Q: The target is an Fe2OG dioxygenase domain-containing protein from a marine metagenome: MKPLNSYAPSWDIKFGLATWEDEAKIDQLRTYLLNKEQELLKLEPKHDGGTGLGYESLTARFGQYNLFDYANEESTLGDLLRWLQKMYIEFVEKDNTPVEDLYIICWYNSLANGGKVDSHNHGASPITYLSGNMHLDNYNTKTFYQYPYEQHLEHQLQNKKGQVTFFPGCILHRSDEYTGEEKRISIAFDLWQTKYFNKDEGKIPSLLATKTFMNEEIANEIRSS

The starting design is an 85-residue minibinder: PPEFDNFEELFEYLERFLESSSEELQEIARRADDGDVNRQELYNAQQKRYQSQFFYIVWNYFNQHPDFDDEELEQIQELMERYGI

Predicted structure:
């Protein structure tokens, strides 16, 4: 993101943008997640992460499951994971940024008519690396990203089917009010550098947070395909 | 974002940043009595922005200094606790 004018502080915040073009797999995944919601609502809520969706929301169960652990039930989750790994490599290599060894924590949001996501970030820890979201249909809503040094400026992106955004986990973001009849389904994830896990056994809790996203073996498999 | 050659420079900057941010939040609390935005909403919004800036500065430093040690991370965490971040 670039400053609005010559008097704004100069910075360059990089966003990764990619679209999963397999609409049939997206539709299958969306249907699965709509049906999965009732099971996941039985998990103990934690907190809503500042989203304003509240204790009763599906979002309040983040960190109580990792969505990719259900890939045996729903094969499109495995397909999505591989596609995200590929897009991550493309994103960082485009800027000559190193490919990192990463874990992924993944959940989803399910918003009814009138739902919105309040401004929040994923920077509860200084070791948060990248976060992302993906929309499972074309929604008449936007996601707004707030520049850390520009209090009144928001970068906005339309919530498009199959579109994934990678962004620094410290960036405040929100969504406007949803007015559609079907639930708005969005997948959210955090990428965590494994080097901090391996150096401090207490910093990232639970086995649910330790799904491997990227290492040298995975990167080599993707590059050779 | 601000860039630093070493952790000492980062830490000194973060201490000044948090102290200045705390003073500005206190001023918001003293001034926010105009009828358009309640005091709590203005305060909460500005606090979130300062937190985002803090994490962005830290995130940028650690991504440029991959060999930082655990004591440096612990000092940042202690600073966060001191200021309620």
């Amino acid at each position: 993101m670039k400053p609005l004018n010559s008097y704004a502080p100069s910075w360059d915040i990089k966003f990764g943008l990619a679209t999963w073009e397999d609409e049939a797999k997206i539709d299958q995944l969306r249907t699965y997640l709509l049906n999965k919601e009732q099971e996941l609502l039985k998990l103990e809520p934690k907190h809503d992460g500042g989203t304003g969706l509240g204790y009763e929301s599906l979002t309040a169960r983040f960190g109580q499951y990792n969505l990719f652990d259900y890939a045996n039930e729903e094969s499109t989750l495995g397909d999505l994971l591989r596609w995200l790994q590929k897009m991550y490599i493309e994103f960082v290599e485009k800027d000559n940024t190193p490919v990192e060894d990463l874990y992924i924590i993944c959940w989803y949001n399910s918003l009814a008519n009138g739902g919105k996501v309040d401004s929040h970030n994923h920077g509860a820890s200084p070791i948060t690396y990248l976060s992302g979201n993906m929309h499972l249909d074309n929604y008449n809503t936007k996601t707004f990203y707030q520049y850390p040094y520009e209090q009144h400026l928001e970068h906005q992106l339309q919530n498009k089917k199959g579109q994934v955004t990678f962004f620094p986990g410290c960036i405040l973001h929100r969504s406007d009010e949803y007015t559609g009849e079907e639930k708005r389904i969005s997948i959210a994830f955090d990428l965590w550098q494994t080097k901090y896990f391996n150096k401090d056994e207490g910093k990232i809790p639970s086995l649910l947070a330790t799904k491997t996203f990227m290492n040298e073996e995975i990167a080599n498999e993707i590059r050779s395909s | 974002p601000p860039e630093f050659d070493n952790f000492e420079e980062l830490f000194e900057y973060l201490e000044r940043f948090l102290e200045s941010s705390s003073e500005e939040l206190q001023e918001i609390a003293r001034r926010a009595d105009d009828g358009d935005v309640n005091r709590q909403e203005l305060y909460n919004a500005q606090q979130k922005r300062y937190q985002s800036q803090f994490f962005y500065i830290v995130w940028n430093y650690f991504n440029q200094h991959p060999d930082f040690d655990d004591e440096e991370l612990e000092q940042i965490q202690e600073l966060m606790e001191r200021y309620g971040i």

Where do they meet?

A: All structures and binding effects here are computed predictions, not experimental measurements. The binder rests mainly on its second helix. There, K48, S52, Q53 and W59 hydrogen-bond to the target backbone at S119, C170, P148 and Y129, respectively. Binder F55 and Y56 both lie against target C170, while binder V58, F62 and L73, the last from helix 3, gather around target P126. Between these helices, loop residue F68 meets target Y196.

Q: Should the candidate with binder changes Q46N and W59I be considered a gain-of-binding variant?

A: No, it is predicted to lose binding. Both positions are on helix 2. Q46 only grazes target Q151, whereas W59 lies against target P168 besides bonding to Y129. The candidate cannot be placed reliably on the target, so its new contacts are unknown. Losing the tryptophan seems the likelier cause, but the pair does not isolate it.

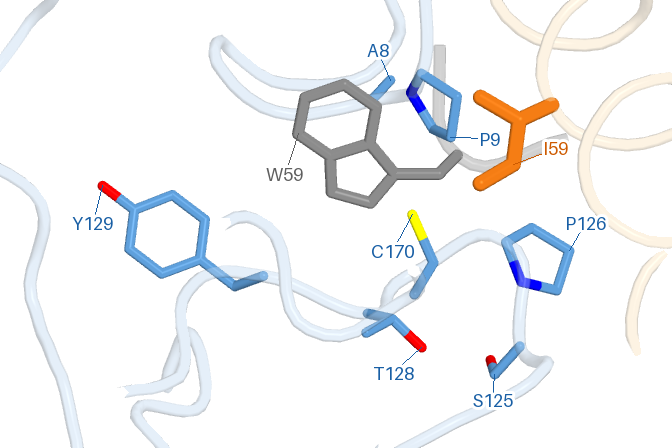
W59I, with the old side chain gray, the new one orange, and target residues including P126, Y129 and C170 blue. Only one of the repeated predictions is pictured each time, with dashes for its possible hydrogen bonds; the discussion ignores those that don't recur across predictions.

Q: Gain, loss or no change from Q46G with I57V?

A: No change in predicted binding. On helix 2, glycine gives up the faint contact with target Q151, and valine brushes target Y149 as isoleucine does. The binder shifts, bringing its P2 against target P9 and its Y13 against target Y7, with a backbone hydrogen bond, but to no net benefit. The start remains the running best.

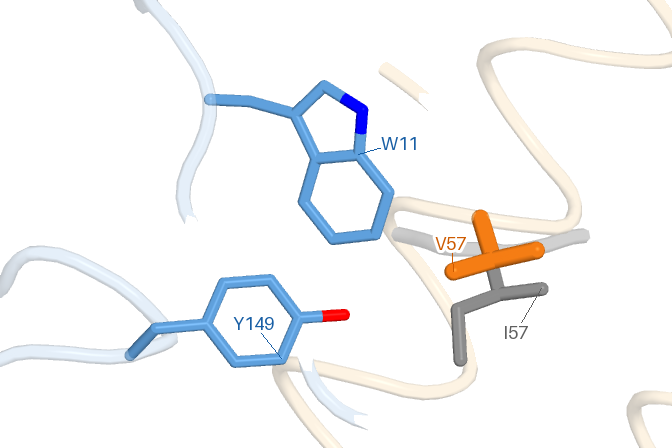
I57V beside target W11 and Y149.

Q: Does the candidate with P1L and Y56D lose affinity for the target?

A: Yes, affinity is predicted to fall. P1, at the binder's tip, lightly touches target S10, W11 and Y149, while Y56 nestles among target I13, P148, Y149 and C170. No dependable arrangement emerges after the changes. Burying a short, charged aspartate in that largely hydrophobic patch is probably costly, though P1L may contribute.

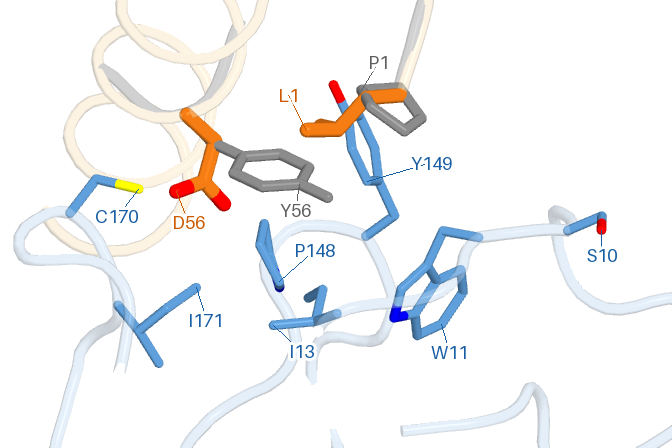
Y56D and P1L, laid onto the earlier design's pose, with target W11, I13, P148, Y149 and C170.

Q: Verdict on D70G with I76L?

A: Neutral, by prediction, so neither is kept. Both sit on helix 3. Glycine drops the aspartate's marginal contact with target K199, and leucine skims target P126 just as isoleucine does, so little changes at the interface.

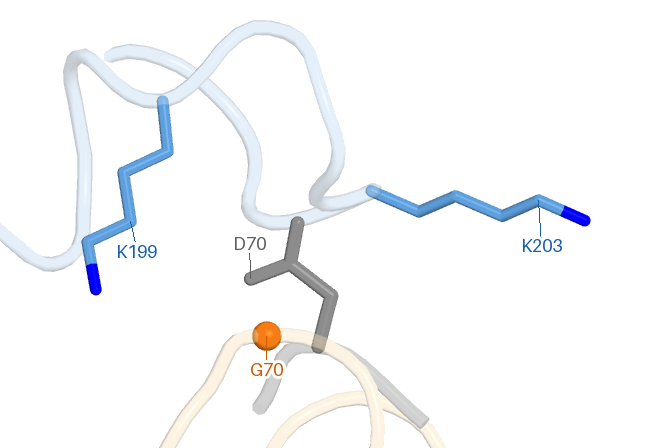
D70G with target K199 and K203.

Q: Give me a call on D70R: keep, cut, or indifferent?

A: Keep; modelled binding improves, and this becomes the running best. Where aspartate hardly reaches target K199, arginine lies along target Y196 and F197 and hydrogen-bonds to the F197 backbone. Since removing the acid in the glycine candidate brings no gain, arginine's reach and hydrogen-bond donors probably matter.

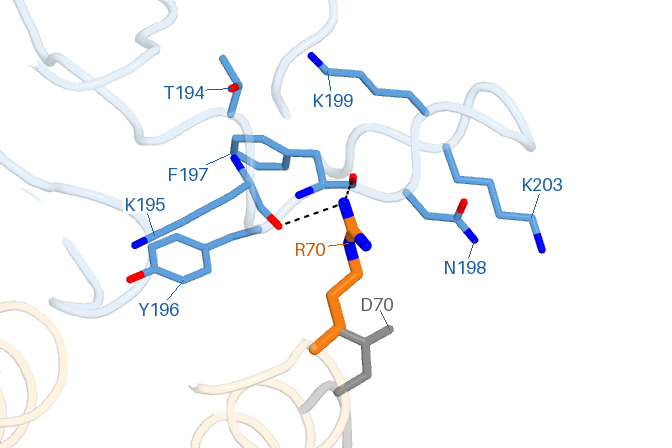
D70R with target Y196, F197 and K199.

Q: Should Q77M be considered a gain-of-binding variant?

A: Yes, it gains predicted binding and joins D70R in the running best. On helix 3, glutamine grazes target I127, while methionine grazes S125 and P126. A nonpolar chain may suit the proline's neighborhood, but such light contacts do not fully explain the gain.

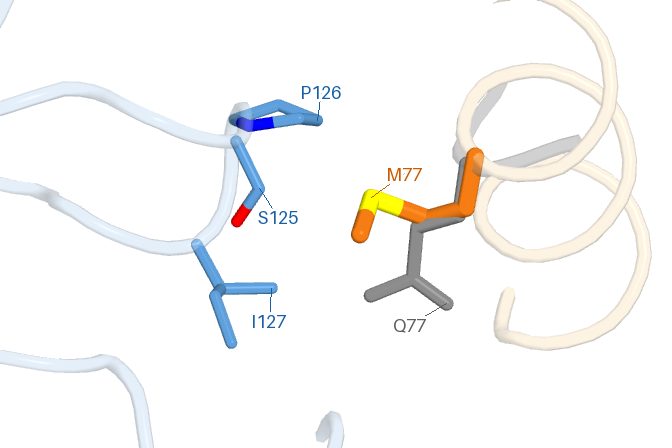
Q77M beside target S125, P126 and I127.

Q: Gain, loss or no change from F55Y?

A: No change in computed binding. The phenylalanine on helix 2 rests on target G123 and C170. Tyrosine keeps both, adds S125 and P126, and hydrogen-bonds to the G123 backbone. The cost of stripping water from its hydroxyl may cancel these additions, and the change is not kept.

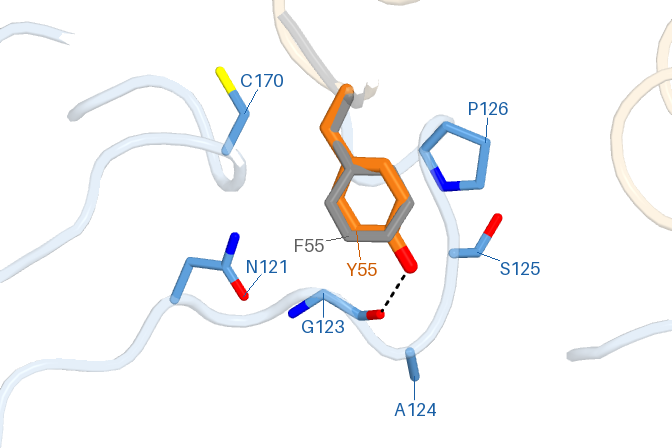
F55Y with target G123, S125, P126 and C170.

Q: Does the M77A variant lose affinity for the target?

A: Yes, a loss is predicted, so methionine stays. Its light touch on target S125 and P126 disappears, and alanine finds no lasting contact. With glutamine also faring worse, this position seems to favor both length and nonpolar character.

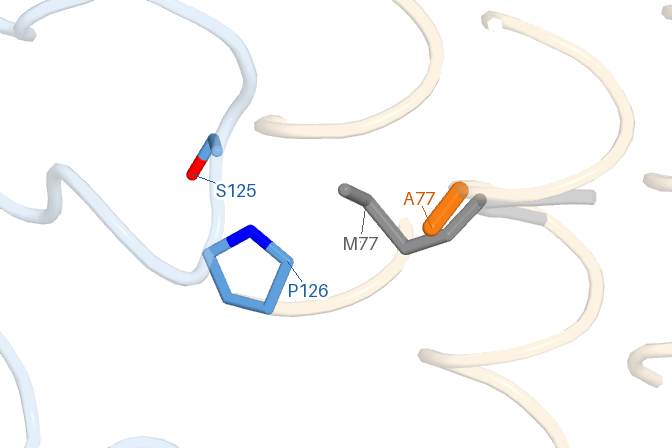
M77A near target S125 and P126.

Q: Verdict on R70I with L73W?

A: Detrimental to predicted binding. In the running best, R70 now only skims target Y196, F197, N198 and E201, and isoleucine retains just the touch on Y196. One helical turn along, L73 fits against target P126, I127 and Y196, whereas tryptophan lies on A124, S125 and P126. The binder shifts and its F55 leaves target C170. The bulky ring may be displacing it, but either change could be responsible.

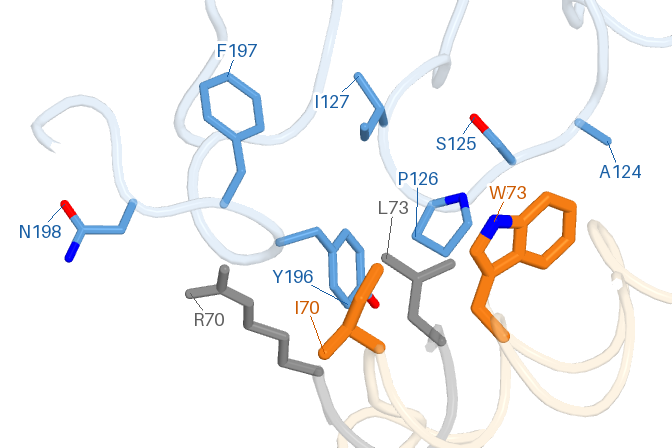
L73W and R70I with target A124, P126, I127, Y196 and F197.

Q: Your call on Q53E with Y56H: keep, cut, or indifferent?

A: Cut; modelled binding worsens. On helix 2, glutamate stays against target P148 and Y149 but loses glutamine's hydrogen bond to the P148 backbone, as expected of a side chain with no donor. Histidine keeps tyrosine's packing with target W11, I13, P148 and C170, but meets Y149 through a hydrogen bond instead. Added polarity from either change may suit this patch poorly.

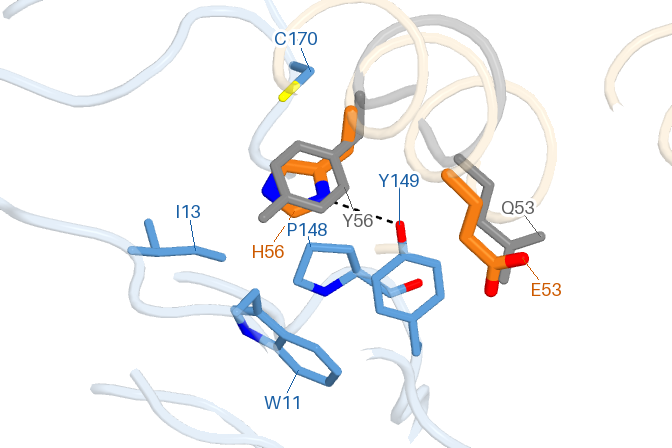
Y56H and Q53E with target W11, I13, P148, Y149 and C170.

Q: Should N63H be considered a gain-of-binding variant?

A: No, the predicted effect is neutral, and asparagine stays. Late in helix 2, it scarcely reaches target Y129, while histidine settles against that residue. The closer contact apparently adds little.

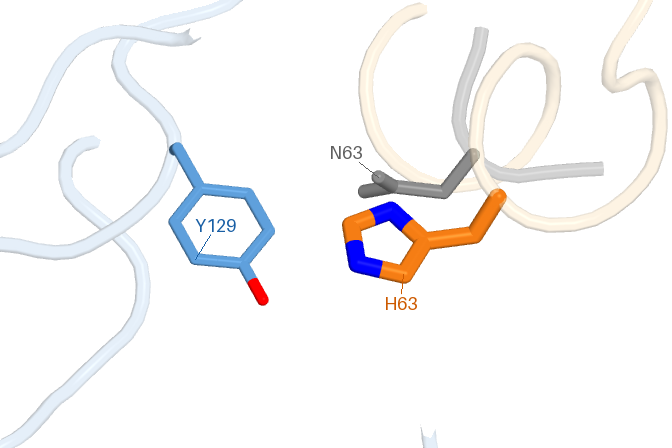
N63H beside target Y129.

Q: Gain, loss or no change from W59I alone?

A: A predicted loss. Tryptophan's contact with target P168 and its bond to the Y129 backbone give way to isoleucine resting on C170. The smaller, branched chain probably cannot cover the surface the ring does. This also supports suspecting W59I in its earlier pairing with Q46N.

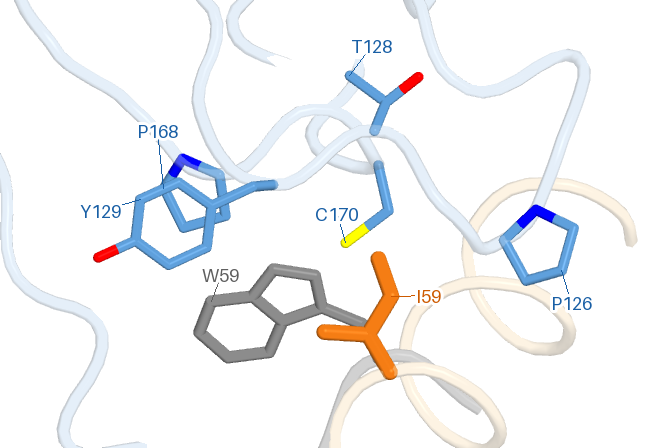
W59I with target Y129, P168 and C170.

Q: Does the F68Y variant lose affinity for the target?

A: Yes, computed affinity drops. Either ring in this binder loop lies against target Y196, so the contacts do not explain why the extra hydroxyl hurts.

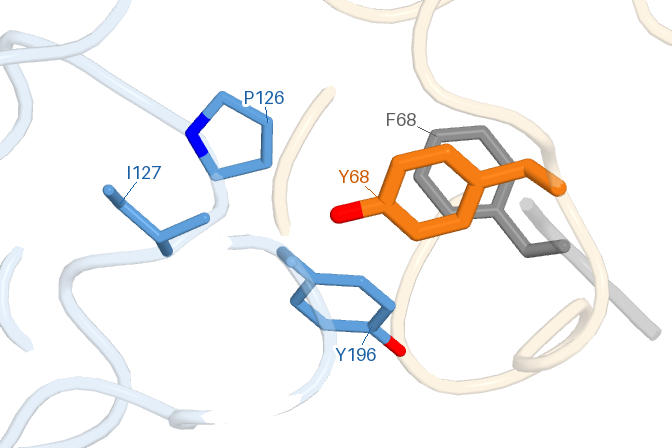
F68Y with target P126, I127 and Y196.

Q: Verdict on Y56I?

A: Neutral in the predictions, so it is not carried forward. Isoleucine keeps target P148 and C170, gives up W11, I13 and Y149, and picks up I171. This suggests that a hydrophobic side chain can serve here without being aromatic.

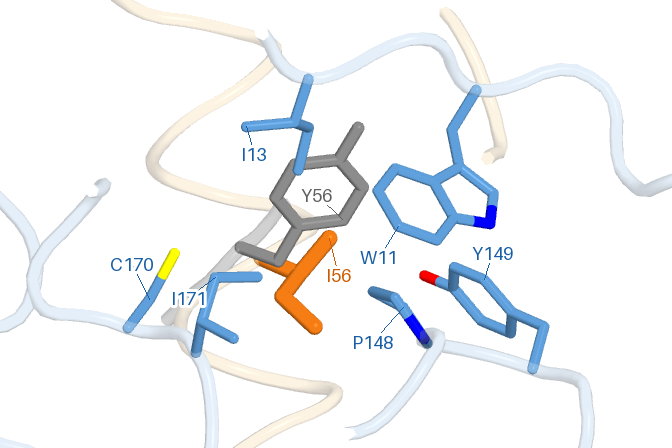
Y56I with target W11, I13, P148, Y149, C170 and I171.

Q: Give me a call on F55A with F62M: keep, cut, or indifferent?

A: Keep; predicted binding improves, and both helix 2 changes enter the running best. Alanine retains target C170 and trades G123 for P126. F62 only brushes target P126, I127, Q193 and Y196, whereas methionine settles onto Y196. Elsewhere, binder R70 gains a hydrogen bond to the target K195 backbone, and binder L73 reaches target F197. Replacing two rigid rings may let the helices seat better, though neither change can be credited alone.

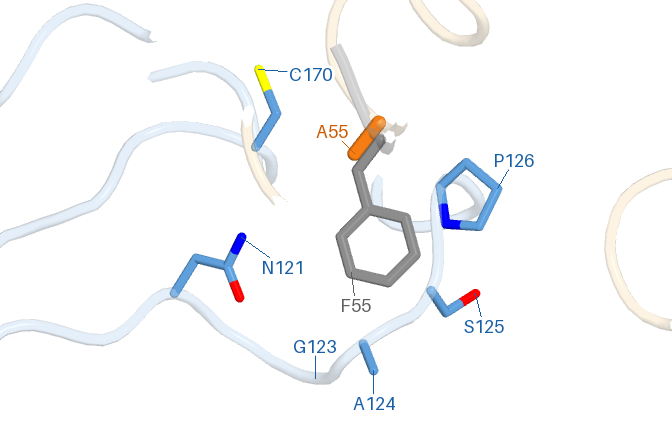
F55A with target G123, P126 and C170.

Q: Should M80L be considered a gain-of-binding variant?

A: No, modelled binding is level, and methionine stays. This helix 3 position moves from target P126 to S125. Binder E74 comes near the like-charged target E201, and binder W59 loses its bond to the target Y129 backbone. The flat result hints that this bond is dispensable.

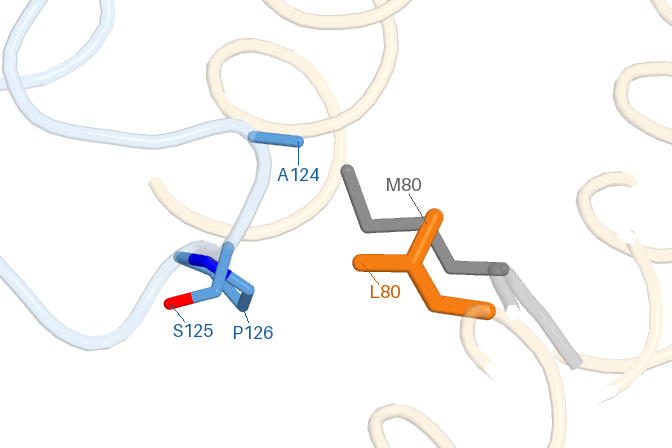
M80L with target A124, S125 and P126.

Q: Gain, loss or no change from Y56F with L73A?

A: A predicted gain, and both are kept. Phenylalanine holds tyrosine's contacts with target I13, P148, Y149 and C170, and engages W11, which tyrosine does only in some models. On helix 3, leucine's contacts with target I127, Y196 and F197 become alanine's with P126 and Y196.

The binder shifts, so that its A55, V58 and W59 gain target A124, S125 and C170, respectively. Meanwhile its K48 leaves target L172, and its Q53 loses both packing and hydrogen bonding with target P148. A less polar ring and a smaller neighbor for P126 may allow a better fit, but their effects cannot be separated.

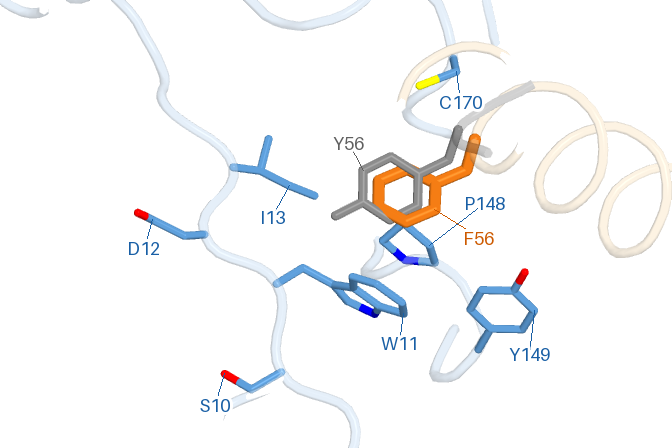
Y56F with target W11, I13, P148, Y149 and C170.

Q: Which design is best overall?

A: The one carrying F55A, Y56F, F62M, D70R, L73A and Q77M. It is predicted to bind far better than the start, with a confidently modelled interface.

Its sequence is: PPEFDNFEELFEYLERFLESSSEELQEIARRADDGDVNRQELYNAQQKRYQSQFAFIVWNYMNQHPDFDREEAEQIMELMERYGI

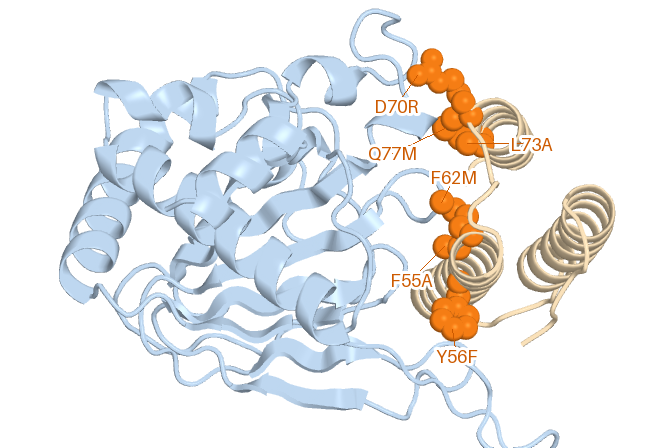
The whole final complex, with the target pale blue, the binder pale orange, and side chains that differ from the start as orange spheres.

Q: What does this target want from a binder?

A: The predictions favor hydrophobic anchors on helix 2. Binder position 56 fills the patch formed by target W11, I13, P148, Y149 and C170; phenylalanine features in the best design, and isoleucine matches tyrosine. Position 59 prefers tryptophan to isoleucine, probably for its broad packing, finally against target M1, P168 and C170. Alongside, polar binder residues supply hydrogen bonds: K48 to the target backbone at G50 and S119, Q51 to target N121, and S52 to the target C170 backbone.

Around target P126, Y196 and F197, the predictions favor a binder with phenylalanine at 68, arginine at 70 and methionine at 77, each supported by a single change. Small alanines at 55 and 73 and a flexible methionine at 62 also fit, though their support comes only from pairs.

They disfavor W59I, F68Y and M77A. Paired changes also caution against aspartate or histidine at 56, glutamate at 53, and tryptophan at 73 with isoleucine at 70. Extra contacts alone, as with F55Y and N63H, need not improve predicted binding.